The target was a conserved cytosolic protein from bacteria, or possibly one domain of it. The site was a helical surface mixing hydrophobic, polar and charged side chains, and the binder was a 120-residue nanobody.

Target sequence: MIYDNLKAMVFELQKSGDTFKLGVLRYFISQVQNKEIELRAQQKPLTDEDVFKVIRKQVKNRKEAAELFEKGGRADLVEKEKKELVVYEEFAKMFPFELEQPVNFPPQNKK

Starting nanobody: EVQLVESGGGLVQPGRSLTLSCAASGFELFLFVMGWYRQAPGKQRELVAAIDGDRTKYIDSVRGRFTISRDNAKNSIYLQMNSLRPEDTALYYCARGFNFDFSDSDYTYWGQGTQVTVSS

In silico complex, binder last:
């Protein structure tokens, strides 16, 4: 799985001392584990597509958080969210899927 | 299912030693920051020690007395506690986290705890 390559990055980031990216990667791995537990309850294996759906959710969450912090005047937190977003976009490039492929993107903007 | 199971607590006299163990299941513990927390009666839980790869950190009150270590083959971490004092009395928790900086609530999985009581 491409996901195994992502997990292997933990060692590389530990050696390089990139603690910010390492923290993002570890949080991401934790979210993938939550997804795996959910899939196992449905008796389904984890796939690289499932992992990519977690990436897509994190990208969305970072964008929404940055917008919220901007409205709240917290430029420091906006900068952090944007830095995390860049890291998730880098993870996404390892997969043969596209970030801008929401099937019927959530109707939160349809009132 | 992520699980952390602590063991090795007990009642000991001041100046004695204990080794706490934490067995991890459902994940490979080397992928994360691992730590020991403690909570004394009526006090907030505090980080005691953390390990991330080859790096370790300790709070000042235990530095030089406690040693955190890791065994990847057993998927376990340990806390060697030497020269125990009554103020070390607490419920000790194993925790999994994302960042090595001690700065916040980055630890999201916790064990049930193991009691350490240091008394005459």

All structures here were computed models of the complex, and all binding outcomes were predictions drawn from them, not measurements. Residues were numbered sequentially along each chain, not by an antibody scheme. The starting nanobody, which met the target with all three CDR loops, served as the first running best.

Step 1 made D52L in CDR2, where Asp52 had hydrogen-bonded to target Gln14 and formed a salt bridge with target Arg26. D52L vs. the running best in predicted binding: a large advantage to the running best. The variant could not be placed reliably on the target. Leucine is close to aspartate in size but can supply neither polar interaction, which likely explained the loss.

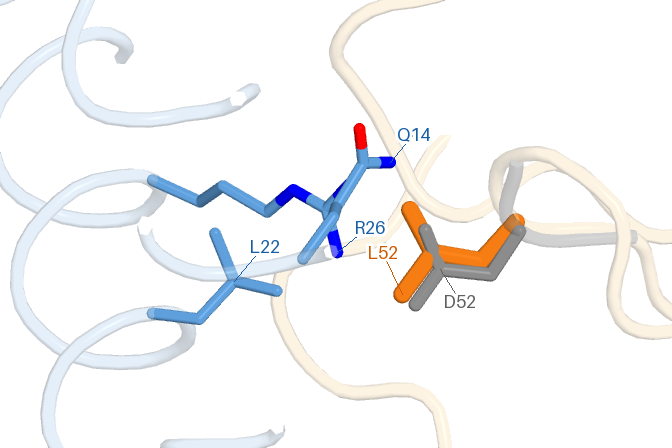
D52L near target Gln14, Leu22 and Arg26, with the variant laid onto the earlier pose, the old side chain gray, the new one orange and target residues blue. The close-ups each come from a single predicted structure, whose polar contacts are dashed; the text follows the consensus of the predictions, so the two can differ.

Step 2 made F32L/N99Q. Phe32 in CDR1 had rested against target Arg26 and Ile29, while Asn99 in CDR3 had grazed target Thr19 and Gly23. Put simply, the pair was predicted to make the binder stick less tightly, and it was dropped. The model gave no dependable pose, and the cost could not be assigned to either substitution.

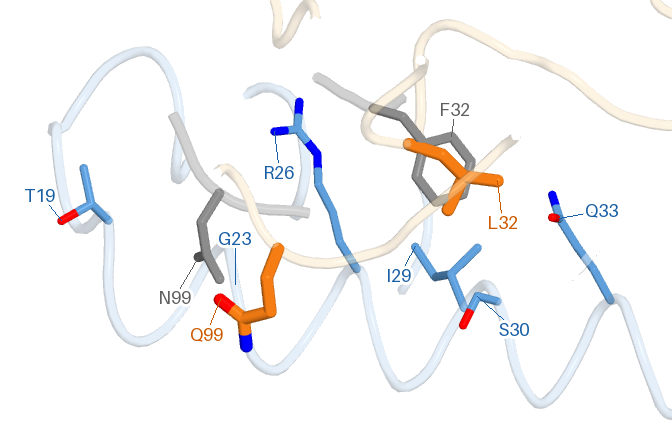
F32L/N99Q with target Thr19, Gly23, Arg26 and Ile29.

Step 3 made V33E/D52Y. Val33 in CDR1 had only brushed target Arg26, the salt-bridge partner of binder Asp52. Probably, by the prediction, this left the binder holding far less tightly, so neither substitution stayed. No clear binding mode emerged. Putting a bulky, neutral ring in place of the aspartate was a plausible cause, and a new acid at position 33 evidently offered no rescue.

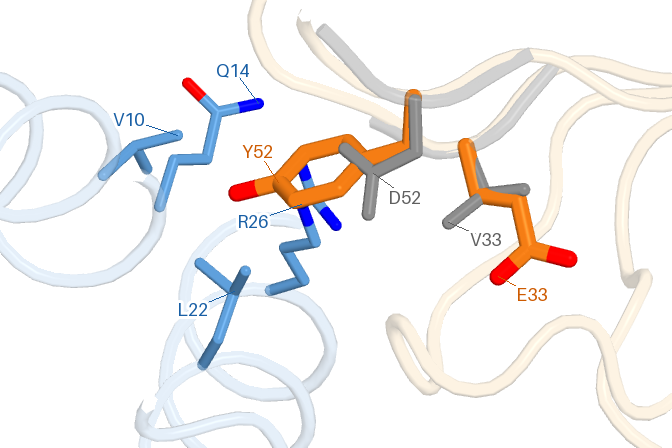
V33E/D52Y laid onto the earlier pose, with target Val10, Gln14, Leu22 and Arg26.

Step 4 made F32D/F98L, replacing two rings that had flanked target Arg26. Phe98 in CDR3 had also lain against target Tyr27 and Ser30. Against the running best, computed binding fell heavily, and the variant was discarded. Its position on the target was uncertain. Lost aromatic packing or the cost of partly burying an aspartate could each have contributed.

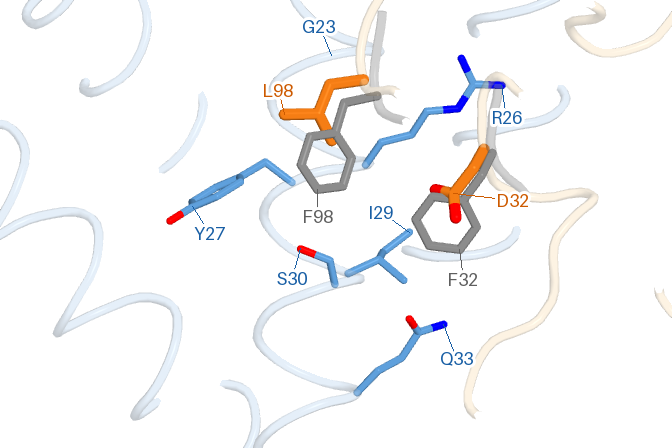
F32D/F98L with target Arg26, Tyr27, Ile29 and Ser30.

Step 5 made F32Q alone, removing the ring that had covered target Arg26 and Ile29. Put simply, the binder was expected to stick about as before, and Phe32 was retained. Gln32 still lay against Arg26 and hydrogen-bonded to its backbone. Binder Glu28 gained a salt bridge to target Lys7 and binder Tyr107 met target Tyr27, while hydrogen bonds from binder Arg96 to target Ser30 and Gln33, and from binder Tyr109 to target Asn34, disappeared. These changes apparently balanced, so position 32 did not strictly need a ring.

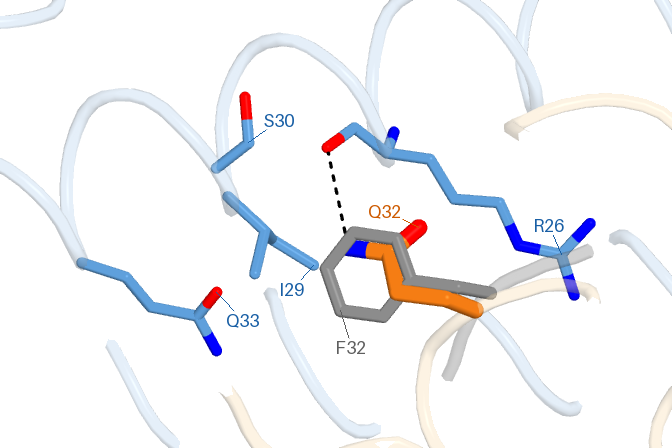
F32Q with target Arg26, Ile29, Ser30 and Gln33.

Step 6 made L31W/R55L. Leu31 in CDR1 had touched target Lys7 and Val10, with a backbone hydrogen bond to Arg26, and Arg55 in CDR2 had skimmed target Thr19. Probably the pair left the binder binding more tightly, according to the model, and it became the running best.

Trp31 kept the leucine's contacts and added target Phe11, whereas Leu55 found no lasting partner. The pose shifted: binder Phe32 reached target Ser30, binder Phe98 made a backbone hydrogen bond to target Arg26, and binder Tyr107 settled on target Tyr27. The hydrogen bonds from binder Arg96 and Tyr109 were lost. Fuller coverage of the hydrophobic patch by the broad indole was a likely reason, although removing a positive charge at position 55 might also have helped.

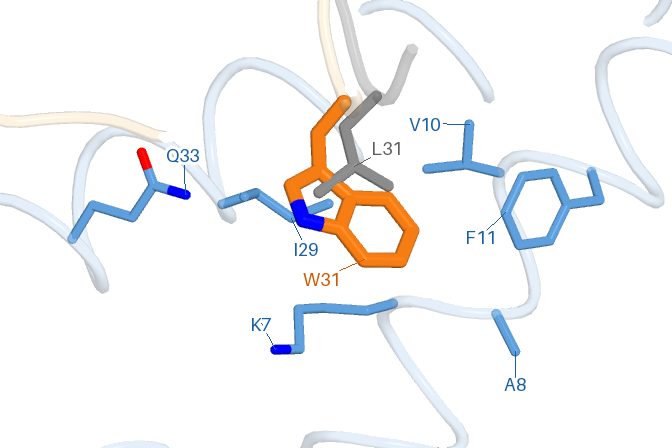
L31W with target Lys7, Val10, Phe11 and Ile29.

Step 7 made Y107R in CDR3, where the tyrosine had leaned on target Tyr27. Y107R vs. the running best in modelled binding: advantage to the variant, which was carried forward. Arg107 stayed against Tyr27 and formed a salt bridge with target Glu84, though it sat near the like charge of target Arg62. Binder Phe98 gained target Gly23, and binder Asp104 came close to the similarly charged Glu84. With such mixed electrostatics, the benefit may have come as much from removing the tyrosine and letting the loop settle as from the new charge pair.

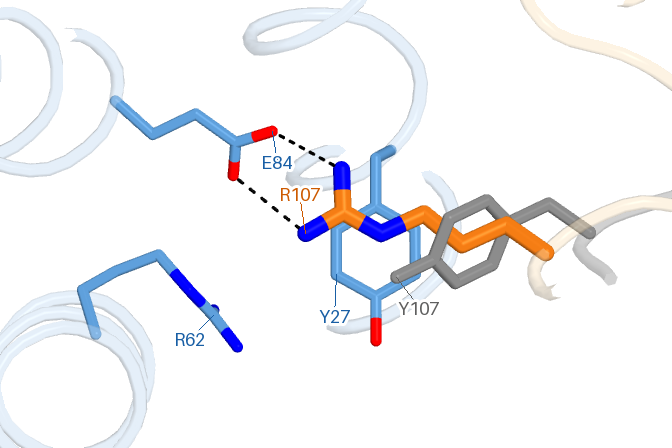
Y107R with target Tyr27, Arg62 and Glu84.

Step 8 made W31K. By then Trp31 spanned target Lys7, Val10, Phe11 and Ile29. Put simply, lysine was predicted to make the binder stick far less tightly, and tryptophan stayed. The variant had no trustworthy pose. A slender, charged chain was presumably a poor cover for this largely hydrophobic patch, especially beside the positive Lys7.

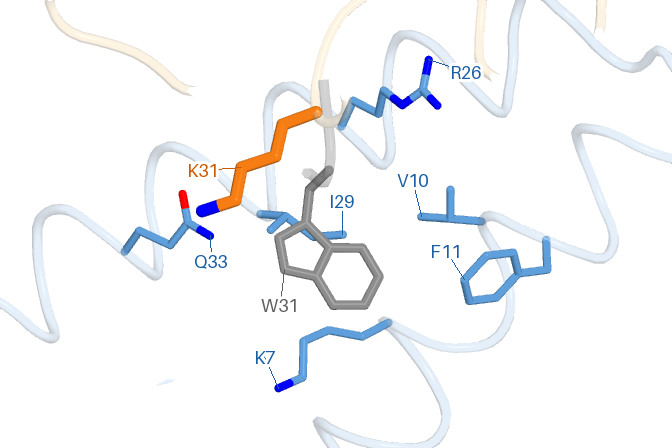
W31K with target Lys7, Val10, Phe11 and Ile29.

Step 9 made G53L in CDR2, where glycine had made no consistent contact. Probably G53L left the modelled binder holding more tightly, and it joined the running best. Leu53 nestled against target Val10, Phe11 and Gln14, and binder Leu55 now reached Gln14 too, although a salt bridge between binder Asp104 and target Lys80 was lost. The added side chain seemed to fill unused space, burying more of the patch that binder Trp31 already touched.

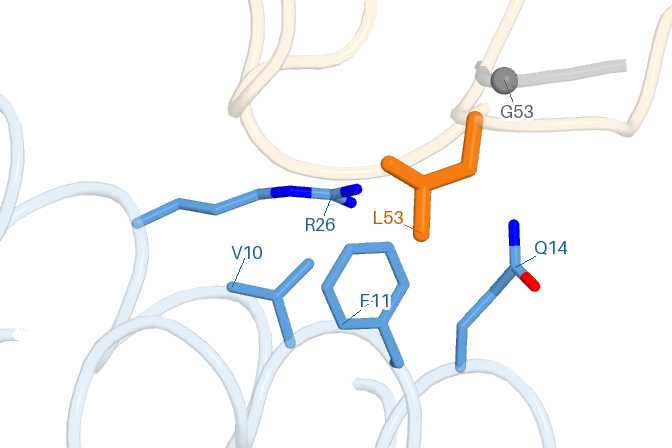
G53L with target Val10, Phe11, Gln14 and Arg26.

Step 10 made D52L on this newer background. Asp52 had been lying against target Gln14, hydrogen-bonding to it through backbone and side chain, and pairing with target Arg26. In predicted binding, the running best kept a wide advantage. As in step 1, no reliable pose was found, suggesting that the extra hydrophobic contact nearby could not replace these polar interactions.

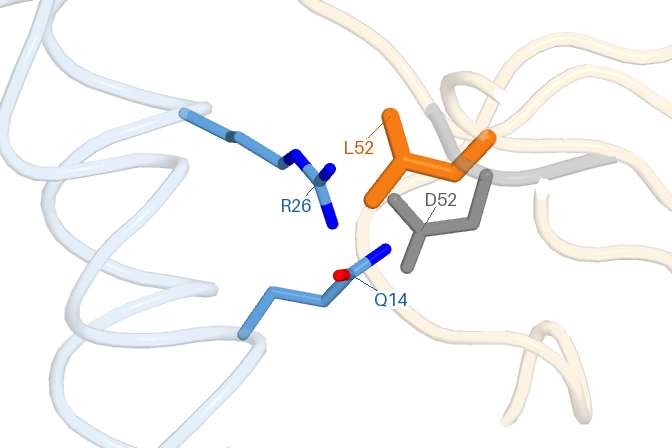
D52L laid onto the earlier pose, with target Gln14 and Arg26.

Step 11 made F98N/R107A. Phe98 had covered target Gly23, Arg26, Tyr27 and Ser30, and Arg107 had engaged target Tyr27 and Glu84. Put simply, the computed grip became much weaker, and the pair was rejected. Asn98 kept only the packing and backbone hydrogen bond with Arg26, Ala107 had no stable contact, and binder Arg96 regained its hydrogen bond to target Ser30. Stripping the CDR3 packing from Tyr27 and its neighbours likely mattered, though the two substitutions were not separated.

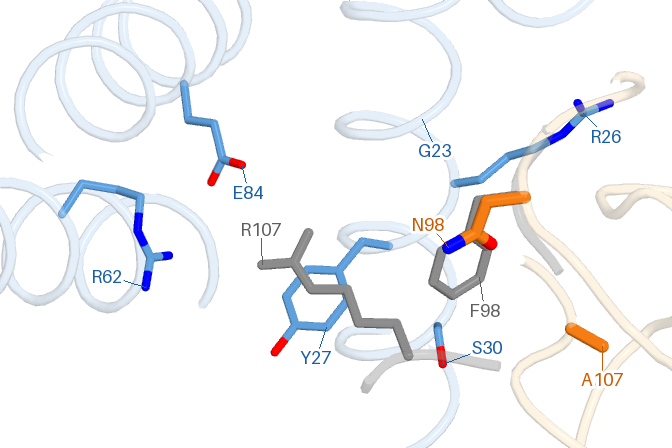
F98N/R107A with target Gly23, Arg26, Tyr27, Ser30 and Glu84.

Step 12 made W31L/F98N, replacing the rings that had sat by target Phe11 and Tyr27, respectively. Probably this left the binder binding far less tightly, as modelled, so both rings stayed. Leu31 touched target Lys7 and Val10 but missed Phe11 and Ile29, and Asn98 again held only target Arg26. Binder Leu53 lost Val10, while binder Glu28 gained a salt bridge to Lys7. Both backbone hydrogen bonds to Arg26 survived, which pointed to lost side-chain packing as the cause.

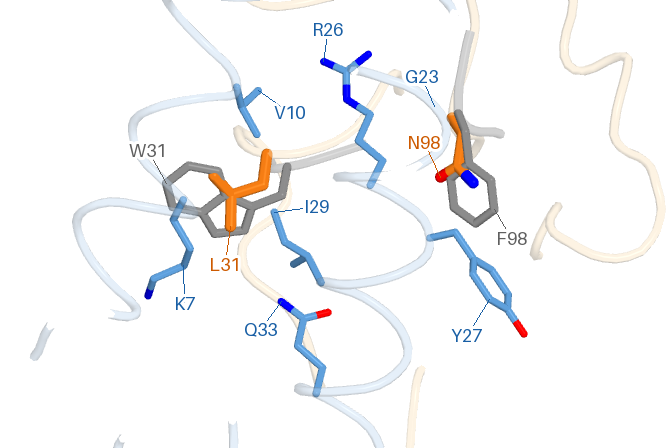
W31L/F98N with target Lys7, Val10, Arg26, Tyr27 and Ile29.

Step 13 made F32P/D52E. Phe32 had lain across target Arg26, Ile29, Ser30 and Gln33, and Asp52 had linked target Gln14 and Arg26. F32P/D52E vs. the running best in expected binding: a large advantage to the running best. Pro32 scarcely reached Arg26. Glu52 kept the hydrogen bonds to Gln14 and touched Arg26, but without the salt bridge. The longer acid may have misplaced its charge, or proline may have cost too much packing and constrained CDR1.

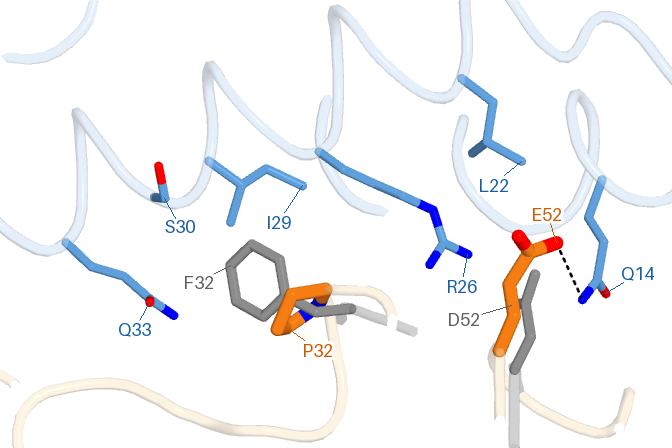
F32P/D52E with target Gln14, Arg26, Ile29, Ser30 and Gln33.

Step 14 made V33D/F98N. Val33 had been in marginal contact with target Arg26, and Phe98 had lain along the target helix between Gly23 and Ser30. Put simply, the binder was predicted to stick far less tightly, and the variant was set aside. Asp33 found no steady partner, and Asn98 only grazed target Tyr27, Ser30, Gln31 and Asn34. Binder Arg107 was no longer close to target Arg62. Loss of the ring was a recurring suspect, but it had never been tested alone.

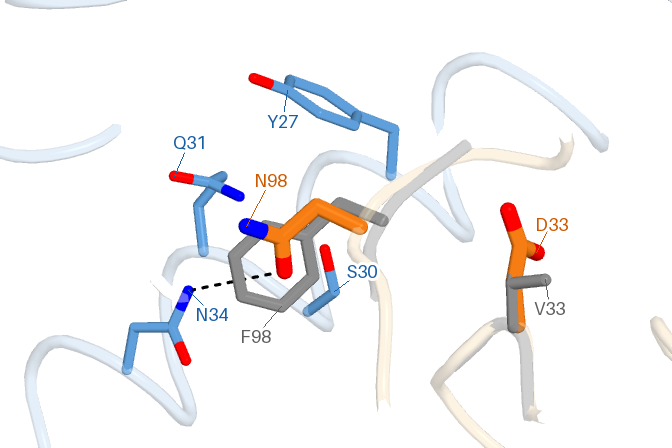
V33D/F98N with the old binder laid onto the new pose, beside target Tyr27, Ser30, Gln31 and Asn34.

Step 15 made D106N/R107P in CDR3. Asp106 had made no regular contact, while Arg107 had touched target Tyr27 and paired with Glu84, close to Arg62. Probably the pair left predicted binding about as tight, and the running best was unchanged. Asn106 brushed target Gly23, and Pro107 only lightly met Tyr27. The contacts did not readily explain the tie, though losing the salt bridge may have been offset by relieving repulsion from Arg62.

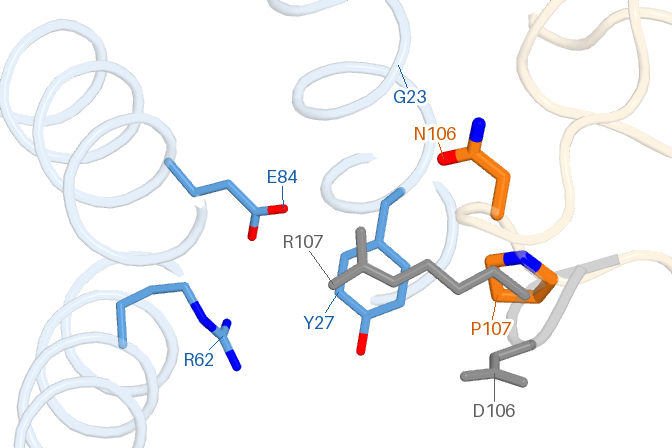
D106N/R107P with target Gly23, Tyr27, Arg62 and Glu84.

Step 16 made E28L/F32E in CDR1. Glu28 had formed a backbone hydrogen bond to target Gln33, and Phe32 had covered target Arg26, Ile29, Ser30 and Gln33. Compared on computed binding, the running best stayed far ahead. Leu28 kept the hydrogen bond and added packing against Gln33, but Glu32 made only glancing contacts. Position 32 was therefore the likelier source of the loss. Since neutral glutamine had been tolerated on the starting design, the charge may have been the difficulty.

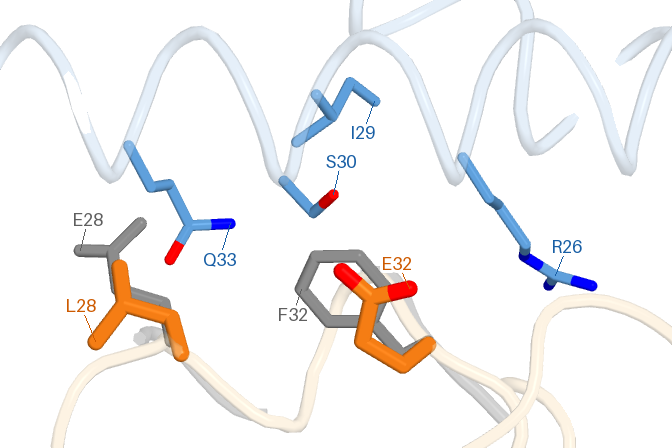
E28L/F32E with target Arg26, Ile29, Ser30 and Gln33.

Step 17 made R96H in CDR3, where Arg96 had retained only a faint contact with target Ser30. Put simply, R96H was expected to make the binder stick less tightly, and arginine stayed. His96 had no persistent target contact. So small a change in contacts did not explain the result; the arginine may have supported the loop's shape or charge balance.

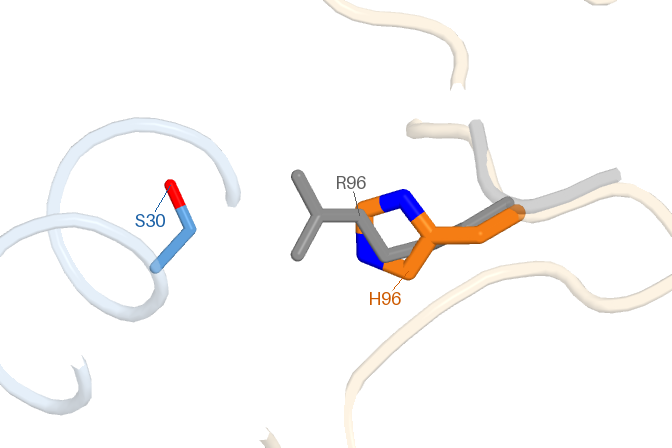
R96H with target Ser30.

Step 18 made R107K, exchanging the arginine that had lain against target Tyr27, near Glu84 and Arg62. Probably R107K left the modelled binder holding about as tightly, and it was not adopted. Lys107 kept the Tyr27 packing but had neither the salt bridge nor the close approach to Arg62, again suggesting that attraction and repulsion there roughly cancelled.

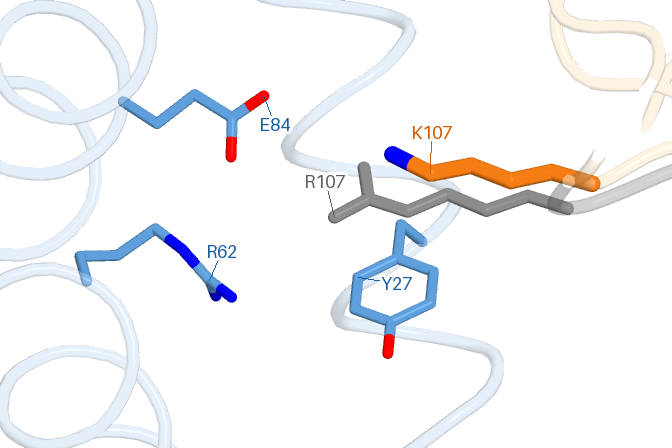
R107K with target Tyr27, Arg62 and Glu84.

The overall best design carried L31W/G53L/R55L/Y107R. It was predicted to bind far better than the starting nanobody, and its interface was modelled with confidence.

Final sequence: EVQLVESGGGLVQPGRSLTLSCAASGFELFWFVMGWYRQAPGKQRELVAAIDLDLTKYIDSVRGRFTISRDNAKNSIYLQMNSLRPEDTALYYCARGFNFDFSDSDRTYWGQGTQVTVSS

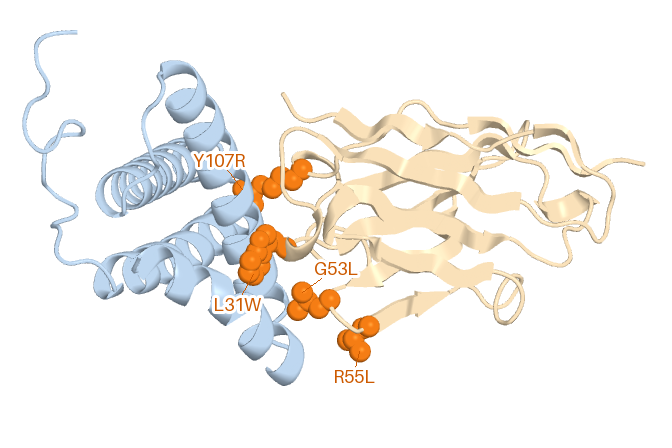
The whole final complex, with the target pale blue, the binder pale orange and the side chains that differ from the start as orange spheres.

Taken together, the predictions favored a binder that covered the target's Val10 and Phe11 patch and surrounded its Arg26. On the patch, they favored a large aromatic at binder position 31 and a hydrophobic side chain at 53, alongside the unchanged Phe30. Binder Leu55 added contact with target Gln14, although its own contribution was never isolated. Around target Arg26, they favored the short acid Asp52, which also hydrogen-bonded to Gln14, and apparently an aromatic at binder position 98, though every replacement there came with a second substitution.

Other binder positions allowed more choice. Position 32 accepted phenylalanine or, on the starting design, glutamine. At 107, arginine did better than tyrosine, but lysine, or proline together with Asn106, did about as well, so the salt bridge to target Glu84 appeared optional. The predictions argued against lysine at 31, leucine at 52 and histidine at 96. Less directly, through paired substitutions, they also argued against other replacements of Asp52, acids or proline at 32, acids at 33, and smaller side chains at 98.